Biochemist: The target is an Mth938-like domain-containing protein from Chromatiales. Which part of its surface does this 65-residue minibinder cover?

Target sequence: MRLSLDDSGQRFVIRGFTDTLVRINNEELTRSFLMTPEQIQGDIALTSVSDLTPDHVDELCIDDPEVLIIGTGTRTLRGSAEFQAQILRRGIGLEFMDTGAACRTFTVLASELRRVSLLVFLPAQH

Starting binder sequence: PEEERKRVREIFMGESPGPFEDPTEEEIEEVKSLARKLKPYYTKEPEDDLLDRIIYLLIYFLYMR

Modelled complex:
């Protein structure tokens, strides 16, 4: 599922989350997704941070973010050094944190109209 | 800086289970103020501590280019 700003220009805002879903505006997402304040891509086939490879970098860096925040589920995990190097080579900040911290950090940075992207892996994803 | 750091932890890394609720506008402004107070203590990028990395990120995006 891919969602973009509607005709009114409404931004996407995280409303809450549980182990199994994240609520964004009026949508509940139960699988991995990538978002910016202006769009959501819900057709991410990845289920864990360990699935990230350099081949995913272009997809994850849409809209030229200043920072990419990756919510890694219940615990903070890291991607491979090769994946990290490819993101950093583009001049994009990269942070890994548990999904709760990631959502809150995204909310604060997005409130300052900064270009921030969030990739979410849910604690209880199938 | 210890009390300020602890307060950021409470806002970003809450221990309570249950649905995440958005930070209130008051909490968002509080975080910005805390980041300003903490800035002198974050002169280099921290390596491993998640809370320190969140604080450094906030300082960078709020008070740096």
């Amino acid at each position: 599922m891919r969602l973009s700003l509607d005709d009114s220009g409404q931004r996407f805002v995280i409303r809450g989350f549980t182990d199994t879903l994240v609520r964004i505006n009026n949508e509940e997402l139960t699988r991995s997704f990538l978002m910016t304040p202006e769009q959501i891509q819900g057709d991410i086939a990845l289920t864990s941070v360990s699935d990230l490879t350099p081949d995913h970098v272009d997809e994850l860096c849409i809209d030229d973010p200043e920072v990419l925040i990756i919510g890694t589920g219940t615990r903070t995990l890291r991607g491979s050094a090769e994946f990290q190097a490819q993101i950093l080579r583009r001049g994009i900040g990269l942070e890994f944190m548990d999904t709760g911290a990631a959502c809150r950090t995204f909310t604060v940075l997005a409130s300052e109209l900064r270009r921030v992207s969030l990739l979410v892996f849910l604690p209880a994803q199938h | 800086p210890e009390e300020e750091r602890k307060r950021v932890r409470e806002i970003f890394m809450g221990e309570s289970p249950g649905p995440f609720e958005d930070p209130t506008e008051e909490e968002i402004e509080e975080v910005k103020s805390l980041a300003r107070k903490l800035k002198p203590y974050y002169t280099k990028e921290p390596e491993d501590d998640l809370l320190d990395r969140i604080i450094y990120l906030l300082i960078y995006f709020l008070y740096m280019r």

Structural biologist: It covers the target helix bearing Arg104, Val108 and Leu109, along with neighbouring strands that carry Phe17, Glu95 and Met97. The structures and outcomes all come from prediction, so any effect on binding is a plausible estimate rather than a measurement. Each mutant is compared with the reference, the best design so far.

Biochemist: What happens with proline in place of the binder's Leu57?

Structural biologist: That mutant ranks far lower. Leu57, in the third helix, rests against target Leu109, and with proline the binder cannot be placed reliably. Proline lacks the backbone hydrogen a helix needs, so it probably disrupts this one.

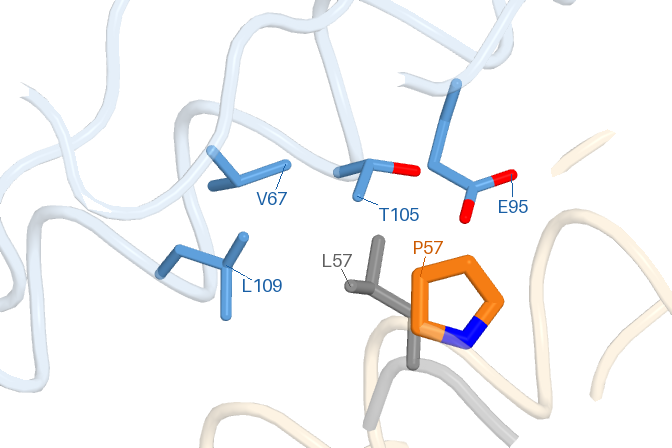
Proline (orange) in place of binder Leu57 (gray), with target Val67, Glu95, Thr105 and Leu109 in blue. In every panel, a dashed line is a polar contact in that particular model; the discussion ignores those that don't recur across predictions.

Biochemist: And isoleucine in place of that same Leu57?

Structural biologist: It ranks about level, so leucine stays. Isoleucine lies against target Glu95 instead of Leu109, while binder Lys32 gains a hydrogen bond to target Ser111 and binder Arg65 a salt bridge to target Glu66. A similar hydrophobic side chain seems tolerated.

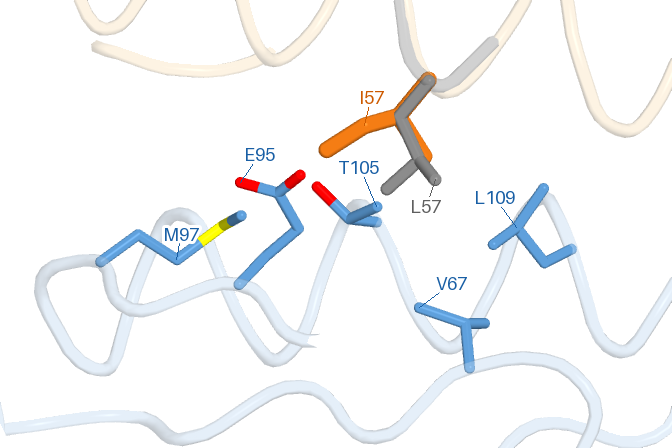
Isoleucine in place of Leu57, with target Glu95, Met97 and Leu109.

Biochemist: What about alanine in place of binder Asp48?

Structural biologist: The ranking hardly moves, and the reference stands. This loop aspartate forms a salt bridge with target Arg78, whereas alanine makes no lasting contact. Elsewhere, binder Arg65 meets target Arg114. The lost bridge apparently matters little.

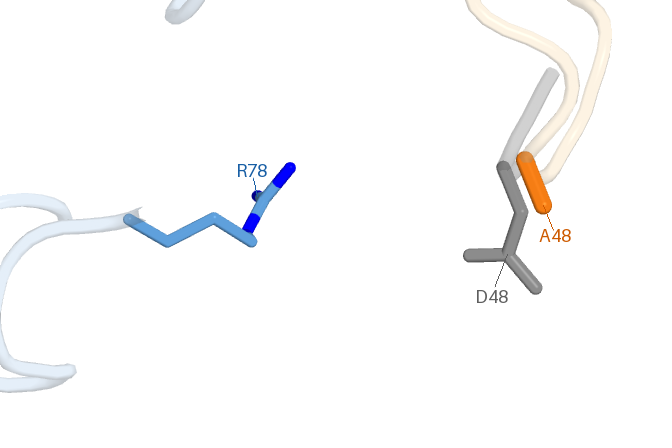
Alanine in place of Asp48, with target Arg78.

Biochemist: How does glutamate in place of binder Phe12 fare?

Structural biologist: It is far inferior by the score. From the first helix, phenylalanine covers target Arg104, Thr105 and Val108, and the mutant has no dependable predicted arrangement. Although glutamate could in principle pair with arginine, burying a charge here probably costs too much.

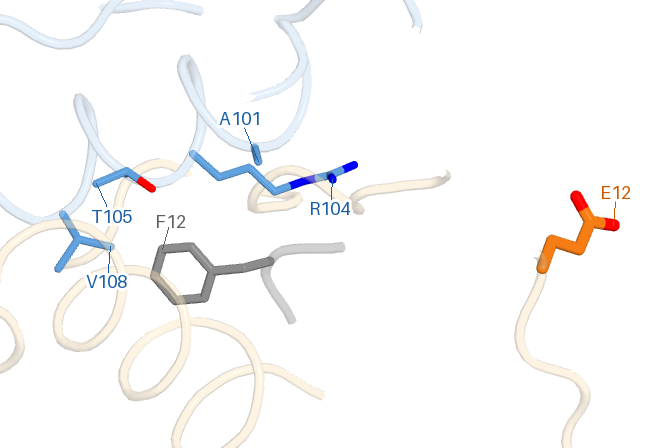
Glutamate in place of Phe12, overlaid on the earlier pose, with target Arg104, Thr105 and Val108.

Biochemist: Next door, what of glutamine in place of Ile11?

Structural biologist: This ranks far lower too. Ile11 only grazes target Arg104, yet the mutant's position on the target becomes uncertain. The contacts don't explain that; perhaps isoleucine supports the binder's own fold.

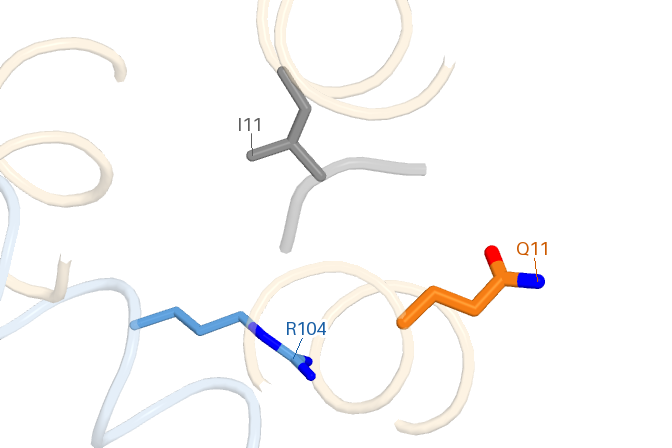
Glutamine in place of Ile11, overlaid on the earlier pose, with target Arg104.

Biochemist: And lysine in place of binder Leu50?

Structural biologist: It roughly ties, so the starting design remains the reference. Leucine, in the third helix, touches target Met97, while lysine forms a salt bridge with target Asp98. The new charge pair may offset the lost hydrophobic contact.

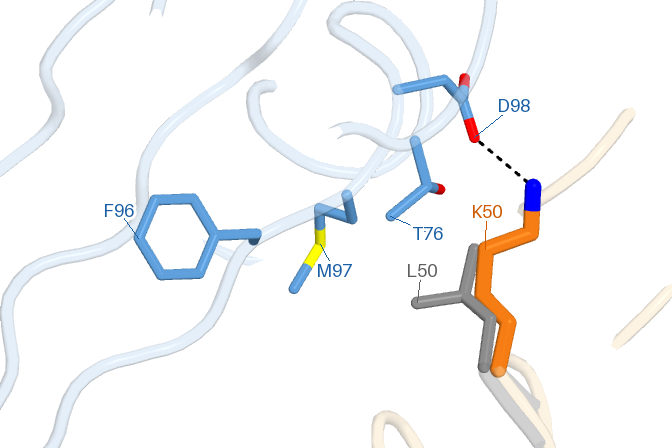
Lysine in place of Leu50, with target Met97 and Asp98.

Biochemist: What does methionine in place of binder Asp22 do?

Structural biologist: It ranks higher and becomes the reference. The loop aspartate touches only target Arg15. Methionine reaches between the target's Ile14 to Phe17 stretch and its helix residues Cys103, Arg104 and Thr107, although binder Pro23 loses contact with that threonine. A flexible, nonpolar side chain seems to fill a pocket that aspartate cannot.

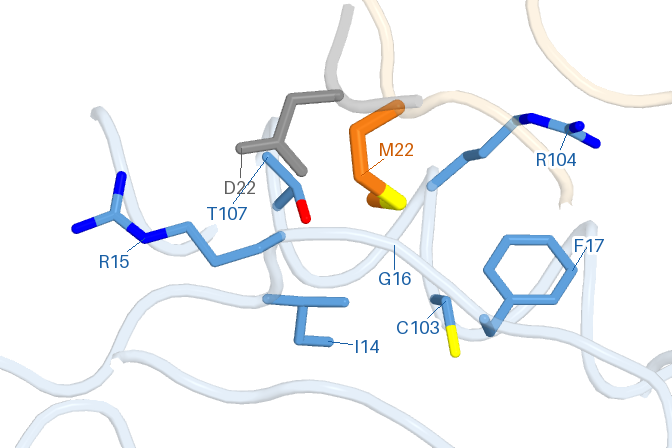
Methionine in place of Asp22, with target Ile14, Phe17, Cys103, Arg104 and Thr107.

Biochemist: Suppose the binder has arginine in place of Met22, plus alanine in place of Asp48?

Structural biologist: The pair is inferior by the score, and neither is kept. Arginine abandons the pocket for target Val13, and alanine gives up the bridge to target Arg78. Since the alanine alone is neutral in the starting design, the emptied pocket is the likelier cause.

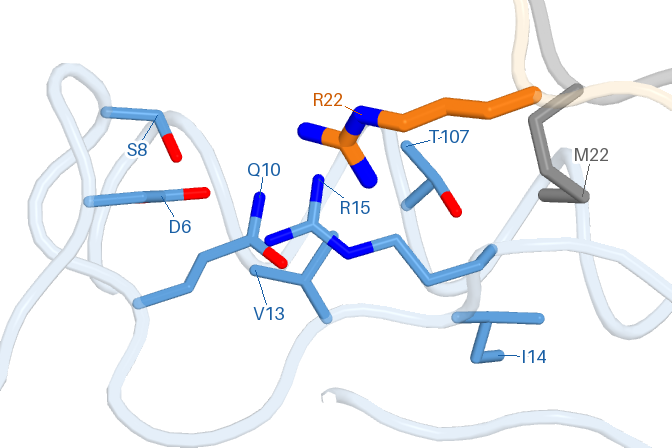
Arginine in place of Met22, with target Val13, Ile14, Arg15 and Thr107.

Biochemist: At the binder's end, what about valine in place of Arg65?

Structural biologist: The rank is essentially unchanged, and arginine stays. It pairs with target Glu66 but also lies against the positively charged target Arg114, which valine merely brushes. Removing an attraction and a repulsion together may even out.

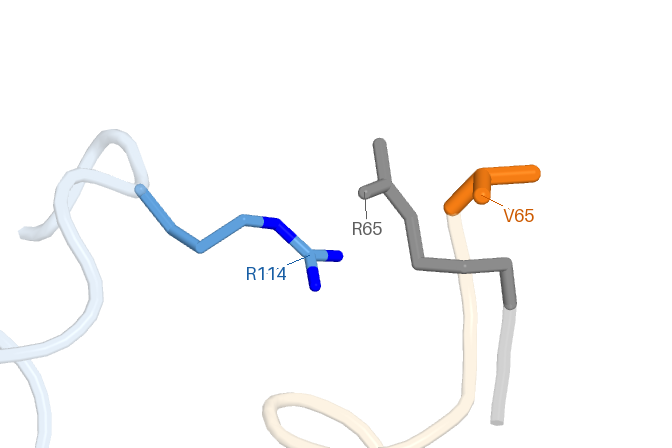
Valine in place of Arg65, with the old binder overlaid on the new pose, near target Arg114.

Biochemist: And glycine in place of binder Phe20?

Structural biologist: That is superior by the score and carries forward. The ring's contacts with target Phe17 and Thr18 disappear, but the hydrogen bond between this loop's backbone and that of Phe17 survives. Binder Arg53 also no longer sits near the like-charged target Arg78. The ring looks dispensable, though the local contacts don't explain the gain.

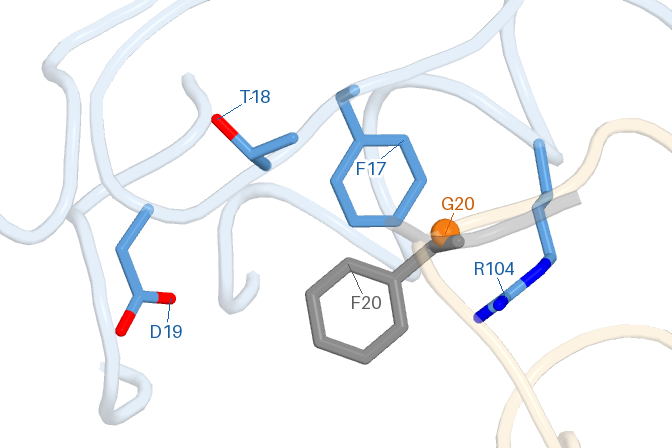
Glycine in place of Phe20, with target Phe17, Thr18 and Asp19.

Biochemist: Then how about arginine in place of that Gly20?

Structural biologist: It ranks lower, so glycine remains. Arginine leans on target Phe17 and forms a salt bridge with target Asp19, but the backbone hydrogen bond goes, and binder Arg53 is again close to target Arg78. Those changes may outweigh the new bridge.

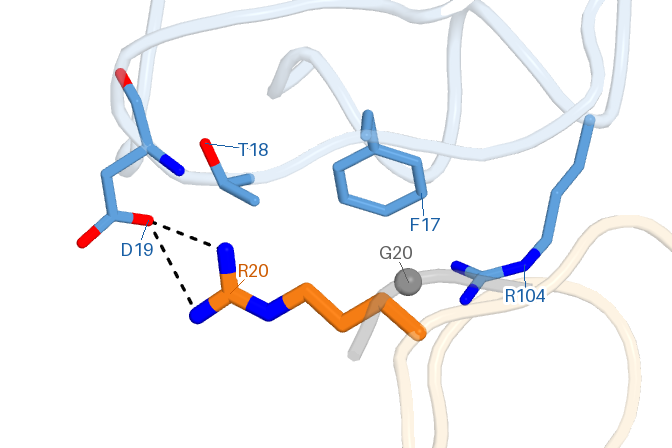
Arginine in place of Gly20, with target Phe17 and Asp19.

Biochemist: What comes of asparagine in place of binder Arg53?

Structural biologist: The mutant is inferior by the score. Arginine extends from the third helix to make a salt bridge with target Glu95. Shorter and uncharged, asparagine finds no consistent partner, which suggests that this charge pair is useful.

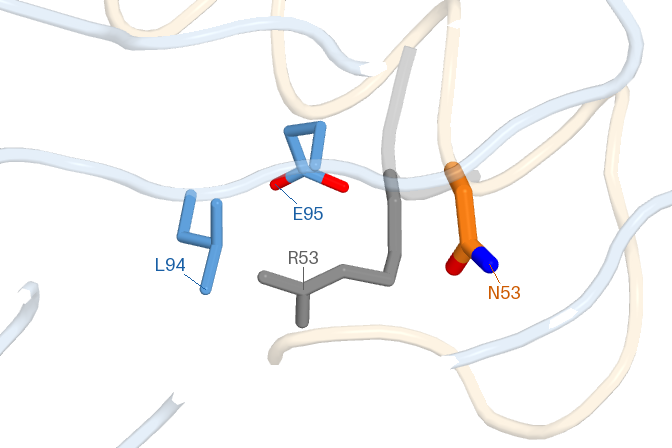
Asparagine in place of Arg53, with target Leu94 and Glu95.

Biochemist: And asparagine in place of its neighbour, Ile54?

Structural biologist: That also ranks below the reference. Like isoleucine, it touches target Met97, and it adds a hydrogen bond to target Thr105, but binder Phe12 loses its hold on target Arg104. The new bond probably fails to repay the cost of burying a polar amide.

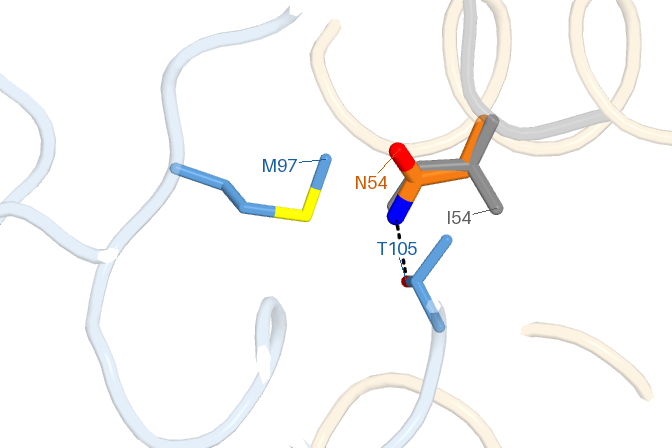
Asparagine in place of Ile54, with target Met97 and Thr105.

Biochemist: Where does isoleucine in place of binder Phe12 land?

Structural biologist: It ranks higher, making it the new reference. Isoleucine keeps both the contact and the backbone hydrogen bond with target Arg104, and exchanges target Thr105 and Val108 for Ala101. Binder Leu58 also reaches target Leu109. A smaller hydrophobic group may let the helices settle more snugly.

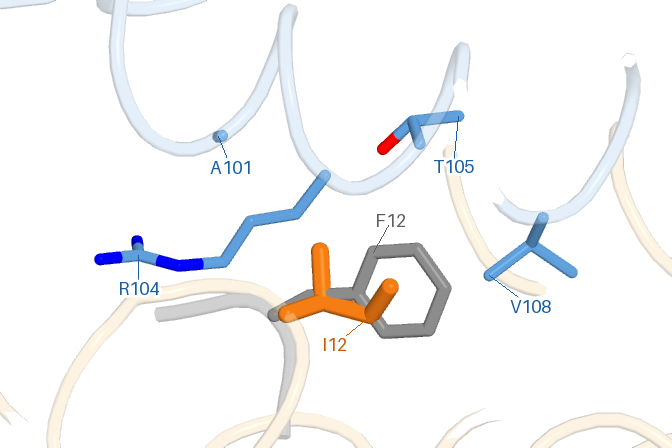
Isoleucine in place of Phe12, with target Ala101, Arg104, Thr105 and Val108.

Biochemist: What if the binder takes tryptophan in place of Pro23 and phenylalanine in place of Leu57?

Structural biologist: Together they rank far lower and are dropped. Tryptophan adds target Val108 to proline's contact with target Arg104. Phenylalanine keeps target Glu95 and Leu109 and adds Val67, Ile69 and Thr105. However, binder Gly18 and Glu21 lose their backbone hydrogen bonds to Arg104, and binder Ile28 leaves Val108. The extra bulk may displace the loop, but neither mutation can be blamed alone.

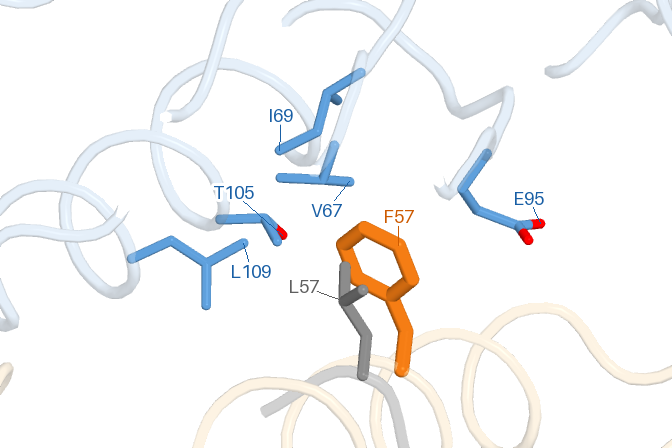
Phenylalanine in place of Leu57, with target Val67, Ile69, Glu95, Thr105 and Leu109.

Biochemist: And phenylalanine in place of binder Gly20, with tyrosine in place of binder Phe61?

Structural biologist: This mutant is superior by the score, and both mutations are kept. Phe20 lies along target Phe17, Thr18 and Asp19, without glycine's backbone bond. In the third helix, Tyr61 still touches target Glu66 and Val67, adds Leu113, and trades a backbone hydrogen bond to target Arg114 for a bond to the backbone of Glu66. Its hydroxyl plausibly suits that polar edge, though neither mutation's share is isolated.

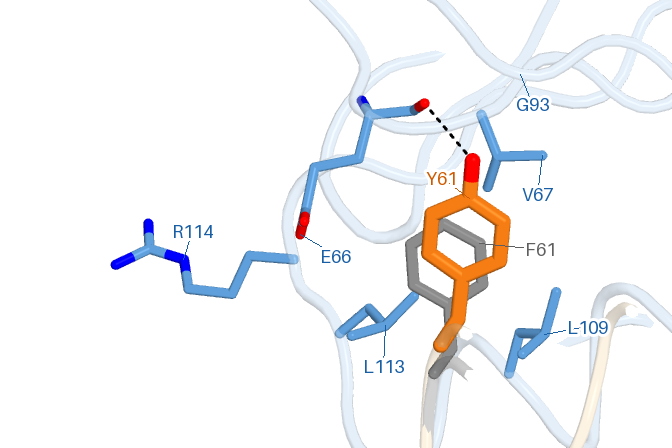
Tyrosine in place of Phe61, with target Glu66, Val67, Leu113 and Arg114.

Biochemist: What about leucine in place of the binder's restored Phe20?

Structural biologist: The two rank much alike, so phenylalanine stays. Leucine keeps the contact with target Phe17 but loses Thr18 and Asp19, which therefore seem to add little.

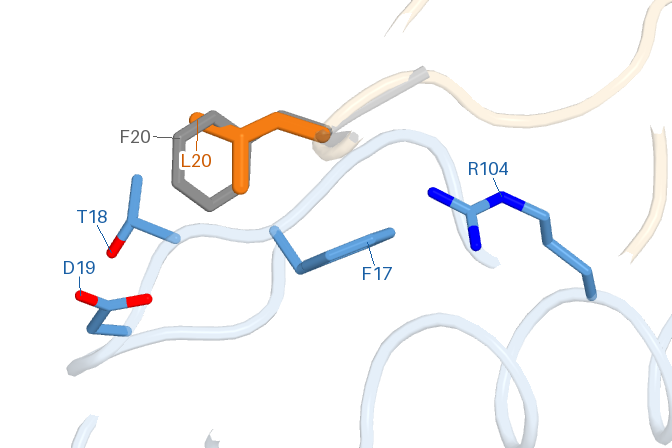
Leucine in place of Phe20, with target Phe17, Thr18 and Asp19.

Biochemist: Which design is best overall?

Structural biologist: The one with isoleucine in place of Phe12, methionine in place of Asp22 and tyrosine in place of Phe61. It ranks far higher than the start, and its interface is predicted with confidence.

Final binder sequence: PEEERKRVREIIMGESPGPFEMPTEEEIEEVKSLARKLKPYYTKEPEDDLLDRIIYLLIYYLYMR

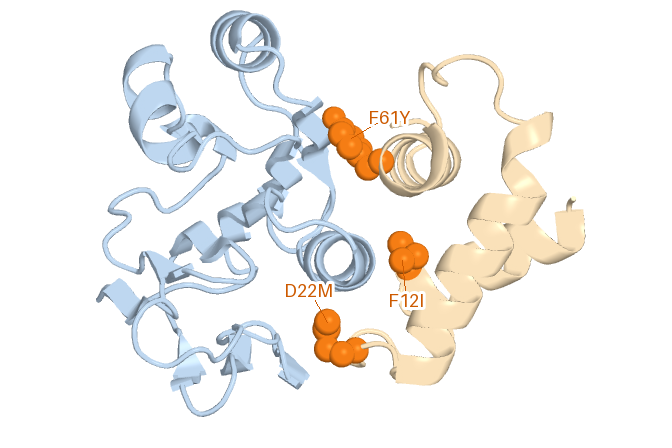
The whole final complex, with the target pale blue, the binder pale orange and side chains that differ from the start as orange spheres.

Biochemist: So what does this target want from a binder?

Structural biologist: The predictions favor methionine at binder position 22, in the pocket lined by target Ile14, Phe17, Cys103 and Thr107. They favor hydrophobic residues at 11 and 12, isoleucine in particular, with the backbone there and in the following loop hydrogen bonding to target Arg104. Along the third helix, they favor arginine at 53 facing target Glu95, and aliphatic side chains at 54 and 57 near target Met97 and Leu109. Tyrosine suits 61, at least alongside binder Phe20, while positions 48, 50 and 65 look more forgiving.

They disfavor charge at 12 or 22, arginine at 20, polar amides at 11, 53 or 54, proline at 57, and large aromatics at 23 and 57 together. Extra contacts alone do not assure a higher rank, especially when they come at the expense of the binder's hold on target Arg104.